Biochemist: The target is the molybdopterin synthase sulfur carrier subunit from Cellulomonas: MTATMLLPAVLAGRAGGARTLHVTGATIAEVLEHVGAEHADLVEVIRGREGLSRYVNVYVNEVDVRGSGGLDTPVAAGDEIAVIPAVAGG

The starting antibody Fv, numbered sequentially along each chain, is: VH: QVQLVQSGAEVKKPGASVKVSCKASGYTSTFNLINWVRQAPGQGLEWMGEILLKLGATYYDEKFQGRVTMTRDTSISTAYMELSRLRSDDTAVYYCARLGISRLNPDDYWGQGTTVTVSS VL: DIQMTQSPSFLSASVGDRVTITCRASQSVDDDLAWYQQKPEKAPKRLIYKASSLQSGVPSRFSGSGSGTEFTLTISSLQPEDFATYYCQQDNGVPYTFGQGTKLEIK

Backbone model:
């Protein structure tokens, strides 16, 4: 019962070389906690103490989580989570 | 009208270095990631690595570790690839590309290629 | 590294033919496979992404299928402009890797 996290190559190196991770969690926050147990270096680029990094965007099924629940955005089995470099500073 | 425009052809001697540039032009934020791919004459495509322009984070194929450096200048939307200690088998066309990574952003964009010739 | 092996390496066919090119991965790449077309002295052009999704602007005679370790590119009715070299490419893991290519020539 898993979702899929997709990474660019520059982040895949922080995940043992995998661009696709099979992940679990009911929210983005929980998914990141689960991923961080094995890939702490990866999660540090995705989020910091104050939330999601301004240098990446996170999408669930092609919907930017910042336009929905942010770290509280629900995640279901079969969902696709894409981590894509952001352009805008902020 | 998104384009990746690369610097011109280079002729180098063995042992030298080459630095190829790749400038993004047009109205897009999608050029945050740049991949480098090369192709020796009559041969297939070989992925060299990727750079995240905003952070400068890189990943290099192990075959090029110690010889390749990818950098950027975000103020002019330009990525660079430098290959050192050139050998004759580094003769190739070098491409920069933005390769799609998800269904959200599936399109790819390629530069025109930069021919690097390494000869004695 | 994930090795991608294409078959055949060379193919001679006539306009109107149905052409099939296969690509085999050394381990599962799920559906993280693209097909590229390259004409002489040109940059590659992506035709198919995610194994079976057609890039915008690519003619519908091109199709892709497969998942895991075995993939195919099919051209249903070959046209004169389709004579080129075709590459598969996986992006399931780093480094990204390409097949060795299939050169498609006119018979």
């Amino acid at each position: 019962m898993t979702a899929t996290m997709l990474l660019p190559a520059v982040l895949a190196g922080r995940a043992g070389g995998a661009r696709t991770l099979h992940v679990t969690g009911a929210t983005i926050a929980e998914v990141l906690e689960h991923v961080g147990a094995e890939h702490a270096d990866l999660v540090e680029v995705i989020r910091g103490r104050e939330g999601l990094s301004r240098y990446v965007n996170v999408y669930v099924n092609e919907v930017d989580v910042r336009g929905s629940g942010g770290l509280d955005t629900p995640v279901a089995a079969g969902d696709e989570i894409a981590v894509i470099p952001a352009v805008a500073g902020g | 009208q998104v384009q990746l425009v690369q610097s011109g052809a280079e002729v180098k001697k063995p042992g030298a270095s080459v630095k190829v540039s790749c400038k993004a032009s047009g109205y897009t934020s999608t050029f945050n990631l740049i991949n480098w791919v090369r192709q020796a004459p009559g041969q297939g495509l070989e992925w060299m690595g990727e750079i995240l322009l905003k952070l400068g984070a890189t990943y290099y194929d192990e075959k090029f570790q110690g010889r390749v450096t990818m950098t950027r200048d975000t103020s002019i939307s330009t990525a660079y690839m430098e290959l050192s200690r050139l050998r004759s088998d580094d003769t190739a066309v070098y491409y920069c590309a933005r390769l799609g990574i998800s269904r959200l952003n599936p399109d790819d964009y390629w530069g025109q290629g930069t021919t690097v010739t390494v000869s004695s | 590294d994930i090795q991608m092996t294409q078959s055949p390496s060379f193919l001679s066919a006539s306009v109107g033919d149905r052409v099939t090119i296969t690509c085999r991965a050394s381990q599962s790449v799920d559906d993280d496979l693209a097909w590229y077309q390259q004409k002489p002295e040109k940059a590659p052009k992506r035709l198919i992404y995610k194994a079976s999704s057609l890039q915008s602007g690519v003619p519908s005679r091109f199709s892709g299928s497969g998942s895991g370790t075995e993939f195919t590119l099919t051209i249903s009715s070959l046209q004169p402009e389709d004579f080129a070299t075709y590459y598969c490419q996986q992006d399931n893991g780093v480094p990204y890797t390409f097949g060795q290519g299939t050169k498609l020539e006119i018979k």

Structural biologist: All structures and binding effects here are model predictions, not experimental findings.

Biochemist: Compared with the starting design, does light-chain Val94Arg improve binding?

Structural biologist: No, predicted binding declines. Light-chain Val94 nestles against target Ala9, Ala12 and Gly17, sharing a backbone hydrogen bond with Gly17. Arginine may be too long for that spot, though the variant cannot be placed reliably.

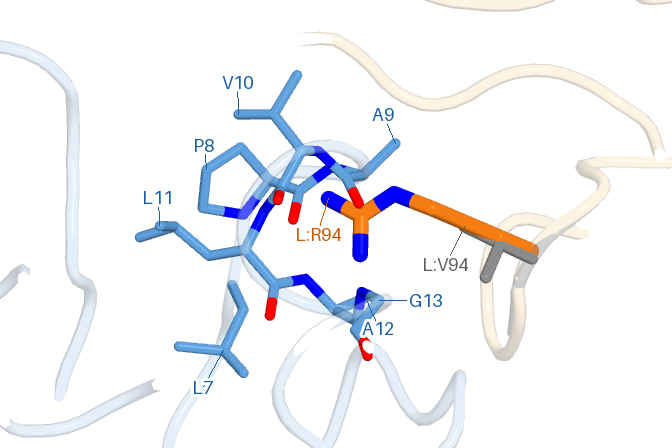
Light-chain Val94Arg is overlaid on the earlier pose, old side chain gray and new orange, with target residues including Ala9 and Ala12 blue. Throughout, dashed lines are the polar contacts of just the one model drawn; the discussion ignores those that don't recur across predictions.

Biochemist: Would heavy-chain Asn32Leu + Glu50Arg be preferred over the running best?

Structural biologist: No, the running best is predicted to bind far better. Heavy-chain Asn32 only grazes target Val87, but Glu50 hydrogen-bonds to the backbone of target Ala9 and Val10. Arginine probably cannot replace those bonds, although the pose is uncertain and neither substitution is isolated.

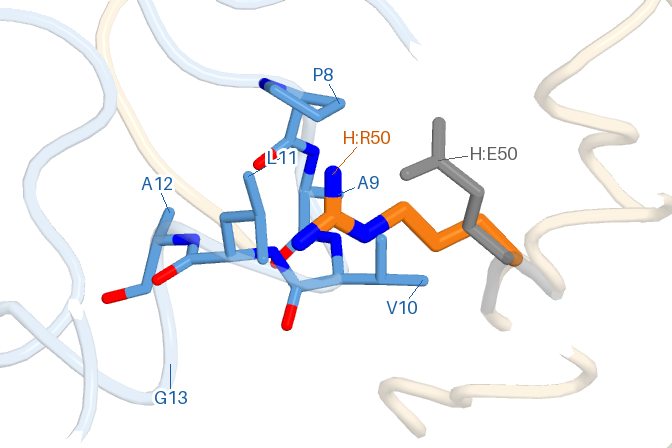
Heavy-chain Glu50Arg is overlaid on the earlier pose beside target Ala9 and Val10.

Biochemist: Is binding better after light-chain Val94Tyr, or not?

Structural biologist: It's predicted to be far worse, with no dependable pose. Both larger replacements lose to valine, suggesting little room beside target Ala9 and Gly17.

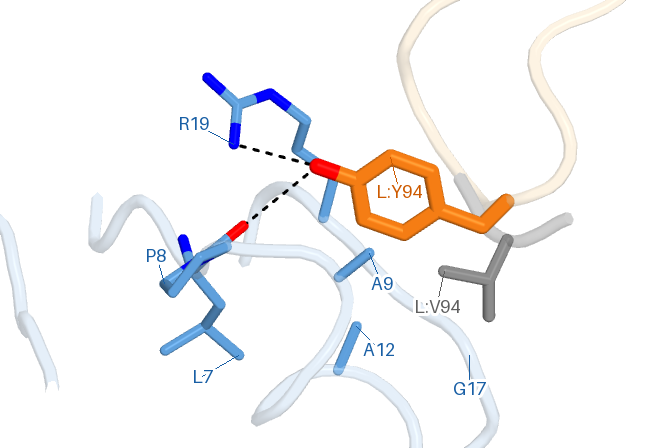
Light-chain Val94Tyr appears with target Ala9, Ala12 and Gly17.

Biochemist: Against the running best, does heavy-chain Leu104Gly improve binding?

Structural biologist: No, predicted binding falls sharply. This CDR-H3 leucine rests against target Tyr59 and Glu62. The new pose is uncertain, but glycine presumably gives up that packing and loosens the loop.

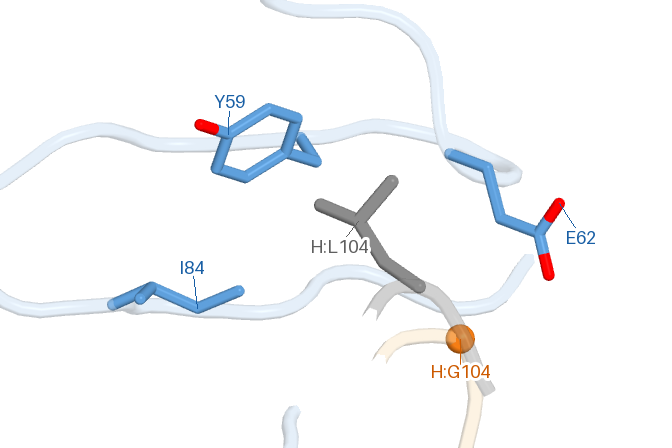
Heavy-chain Leu104Gly is overlaid on the earlier pose near target Tyr59 and Glu62.

Biochemist: Would light-chain Gly93Arg be preferred for engaging the target?

Structural biologist: Yes, it is predicted to bind far better and becomes the running best. Glycine in this CDR-L3 position hardly reaches target Gly17 and Arg19. Arginine lies along target Gly17 and Ala18 and hydrogen-bonds to the Gly16 backbone, apparently exploiting an underused loop surface. Elsewhere, heavy-chain Phe31 meets target Ile84, while heavy-chain Trp47 leaves target Ala9.

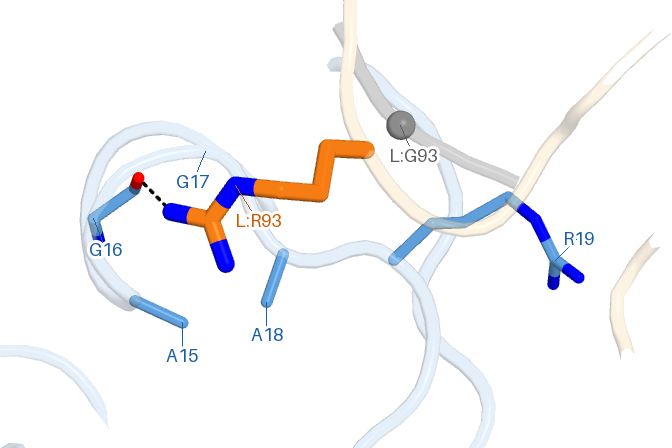
Light-chain Gly93Arg appears with target Gly16, Gly17 and Ala18.

Biochemist: Is binding better after heavy-chain Leu104Phe + light-chain Arg93Ser?

Structural biologist: No, it's predicted to be worse. Phenylalanine keeps leucine's current neighbors, target Asn61 and Glu62, and adds Glu80. Serine loses the bond to target Gly16 and only skims that loop, which may outweigh the added contact.

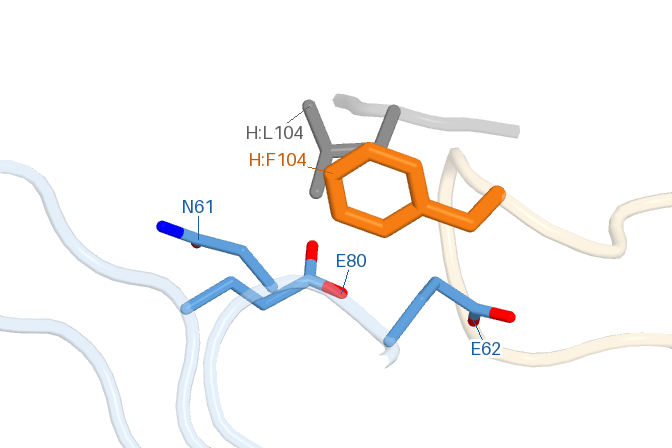
Heavy-chain Leu104Phe appears with target Asn61, Glu62 and Glu80.

Biochemist: Does heavy-chain Ile101Asp + Arg103Lys improve on the running best?

Structural biologist: No, predicted binding declines steeply. Beforehand, heavy-chain Ile101 leans on target Arg19, while Arg103 contacts target Glu80 through packing and its own backbone hydrogen bond. The variant has no reliable pose; exchanging a hydrophobic side chain for a charged one is the likelier problem.

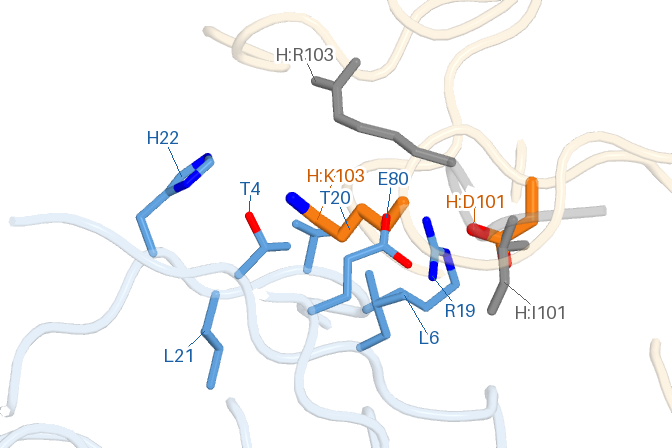
Heavy-chain Ile101Asp + Arg103Lys is overlaid on the earlier pose near target Arg19 and Glu80.

Biochemist: Would heavy-chain Ala57Gly + Arg103Lys be preferred?

Structural biologist: No, predicted binding is about the same, so the running best stays. Lysine preserves the contacts with target Glu80, while glycine largely loses alanine's contact with target Val10. Heavy-chain Glu50 gains a salt bridge to target Arg19, but light-chain hydrogen bonds to target Thr20 and His22 disappear. Lysine seems tolerated, pointing toward Ile101Asp in the previous trial.

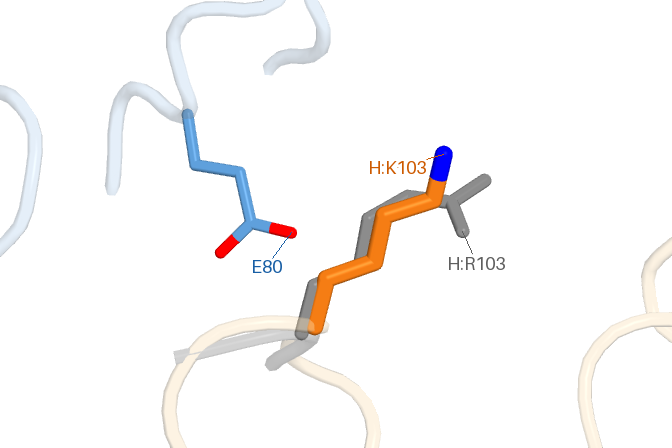
Heavy-chain Arg103Lys appears with target Glu80.

Biochemist: Is binding better after heavy-chain Lys54Phe + light-chain Arg93Trp, or not?

Structural biologist: Better, yes, in the prediction, and both carry forward. The lysine has no consistent partner, whereas phenylalanine lies against target Arg54, Tyr55 and Ala86 through Ala88, a plausible seat for a ring. Tryptophan still covers target Gly17 and Ala18, without the Gly16 bond. The pose also shifts, bringing heavy-chain Asn32 and Leu33 onto target Pro85, so neither substitution earns sole credit.

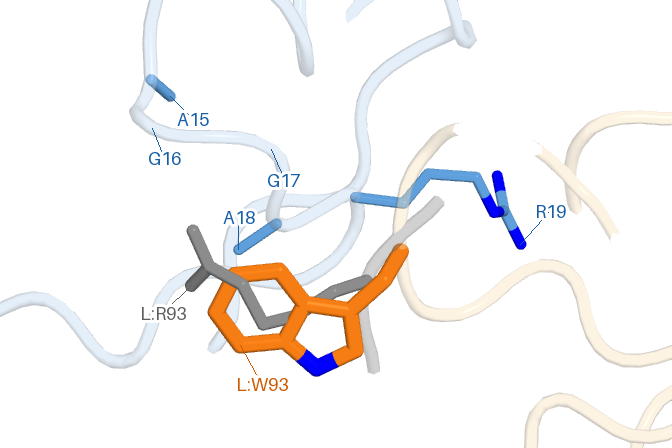
Light-chain Arg93Trp appears with target Gly16, Gly17 and Ala18.

Biochemist: Compared with the running best, does heavy-chain Phe54Tyr + Arg103Tyr improve binding?

Structural biologist: Yes, predicted binding improves, making this the running best. Heavy-chain Tyr54 touches the same residues as phenylalanine, and position 103 only brushes target Glu62 before and after. The contacts don't explain the gain.

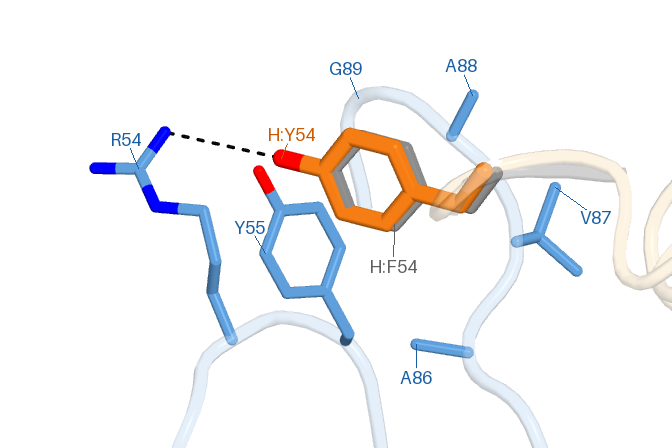
Heavy-chain Phe54Tyr appears with target Arg54, Tyr55 and Ala86 through Gly89.

Biochemist: Would heavy-chain Asn32Asp + Leu55Gly be preferred?

Structural biologist: No, the predictions strongly favor the running best. Asparagine hydrogen-bonds to the backbone of target Pro85; aspartate, lacking a side-chain donor, scarcely makes contact. Glycine gives up leucine's packing against target Val45 and Tyr55. Either loss could matter.

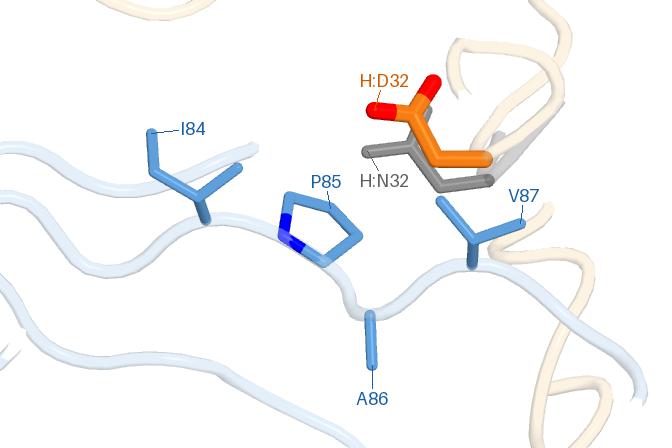
Heavy-chain Asn32Asp appears with target Pro85, Ala86 and Val87.

Biochemist: Is binding better after heavy-chain Tyr54Lys?

Structural biologist: No, it's predicted to be far worse. Lysine still reaches target Tyr55 and Ala88, but loses Ala86 and Val87 and puts positive charge near target Arg54. This trial isolates the position, with repulsion and reduced packing the likely costs.

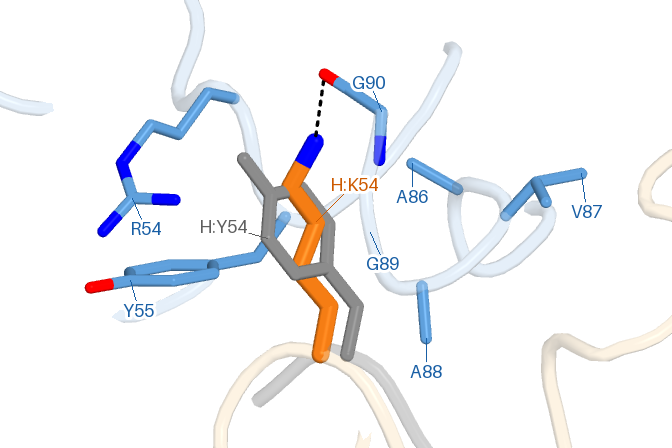
Heavy-chain Tyr54Lys appears with target Arg54, Tyr55 and Ala88.

Biochemist: Does heavy-chain Glu50Asp + Leu52Thr improve on the running best?

Structural biologist: No, predicted binding drops greatly, and the pose is unresolved. Aspartate keeps the charge but may fall short of the target backbone at Ala9 and Val10. Threonine offers less hydrophobic surface where leucine meets target Val10, Leu11 and Pro85.

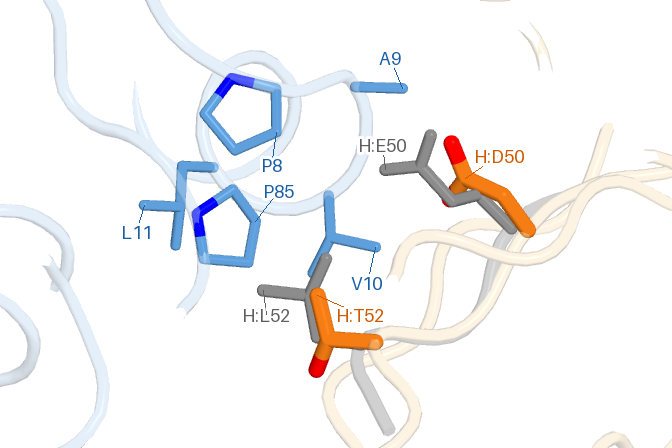
Heavy-chain Glu50Asp + Leu52Thr is overlaid on the earlier pose near target Ala9, Val10 and Pro85.

Biochemist: Would heavy-chain Asn32Leu + Leu52Asp be preferred?

Structural biologist: No, the running best is expected to bind far better. Heavy-chain Leu32 loses asparagine's hold on target Pro85 and Val87. Heavy-chain Asp52 retains target Pro85 but loses Val10 and Leu11, a nonpolar patch that probably disfavors charge.

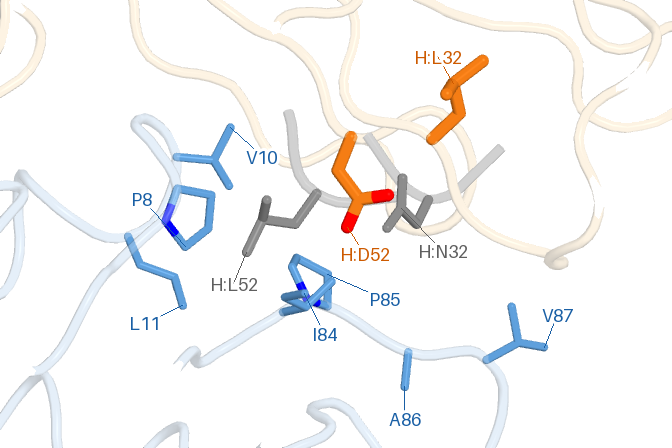
Heavy-chain Asn32Leu + Leu52Asp appears with target Val10, Leu11, Pro85 and Val87.

Biochemist: Is binding better after heavy-chain Asn32Trp + Ser102Met, or not?

Structural biologist: It's predicted to be far worse. Methionine settles against target Ile84, which serine only grazes, but tryptophan loses the bond to target Pro85 and finds no stable partner. Heavy-chain Tyr54 also loses target Arg54 and Ala86, suggesting that the added bulk disturbs neighboring packing.

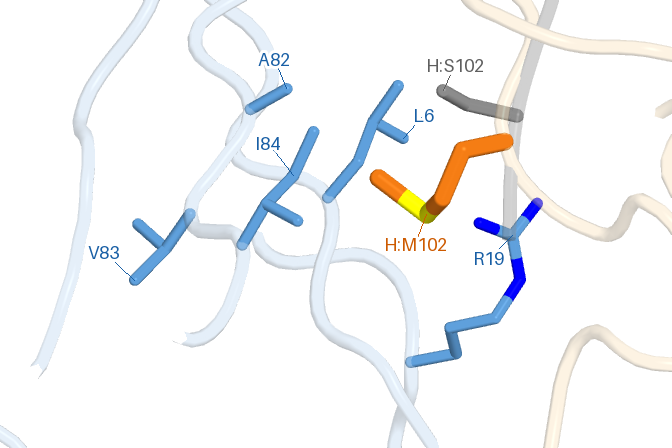
Heavy-chain Ser102Met appears with target Leu6 and Ile84.

Biochemist: Which design is best overall?

Structural biologist: The one carrying heavy-chain Lys54Tyr + Arg103Tyr and light-chain Gly93Trp, predicted to bind far better than the start, with a confidently modelled interface. Its sequence is: VH: QVQLVQSGAEVKKPGASVKVSCKASGYTSTFNLINWVRQAPGQGLEWMGEILLYLGATYYDEKFQGRVTMTRDTSISTAYMELSRLRSDDTAVYYCARLGISYLNPDDYWGQGTTVTVSS VL: DIQMTQSPSFLSASVGDRVTITCRASQSVDDDLAWYQQKPEKAPKRLIYKASSLQSGVPSRFSGSGSGTEFTLTISSLQPEDFATYYCQQDNWVPYTFGQGTKLEIK

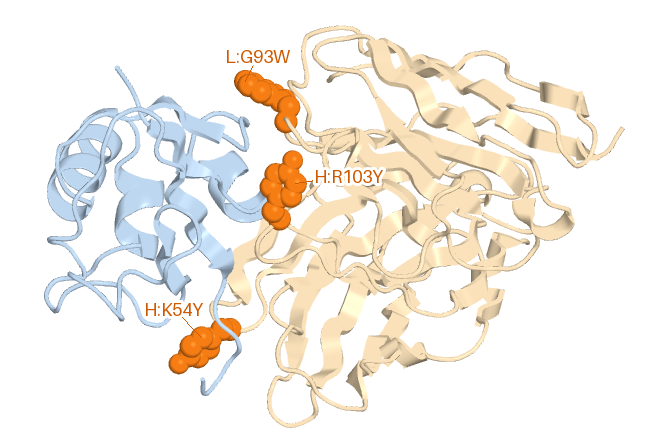
The final complex shows the target pale blue, the binder pale orange and side chains differing from the start as orange spheres.

Biochemist: What does this target want from a binder?

Structural biologist: In the light chain, the predictions favor a substantial side chain at 93, tryptophan or arginine, over target Gly17 and Ala18, beside a compact Val94. Light-chain Asp91, Asn92 and Tyr96 hold target Arg19 through a salt bridge and hydrogen bonds, though no trial varies them.

In the heavy chain, they favor an aromatic ring at 54 against target Arg54, Tyr55 and Ala86 through Ala88, and Leu104 against target Tyr59 and Glu62. Paired substitutions give less direct support for keeping heavy-chain Asn32 and Glu50 to bond with the target backbone, and Leu52, Leu55 and Ile101 for hydrophobic packing.

They disfavor bulk at light-chain 94, lysine at heavy-chain 54 and glycine at heavy-chain 104, and probably acidic side chains at heavy-chain 52 and 101.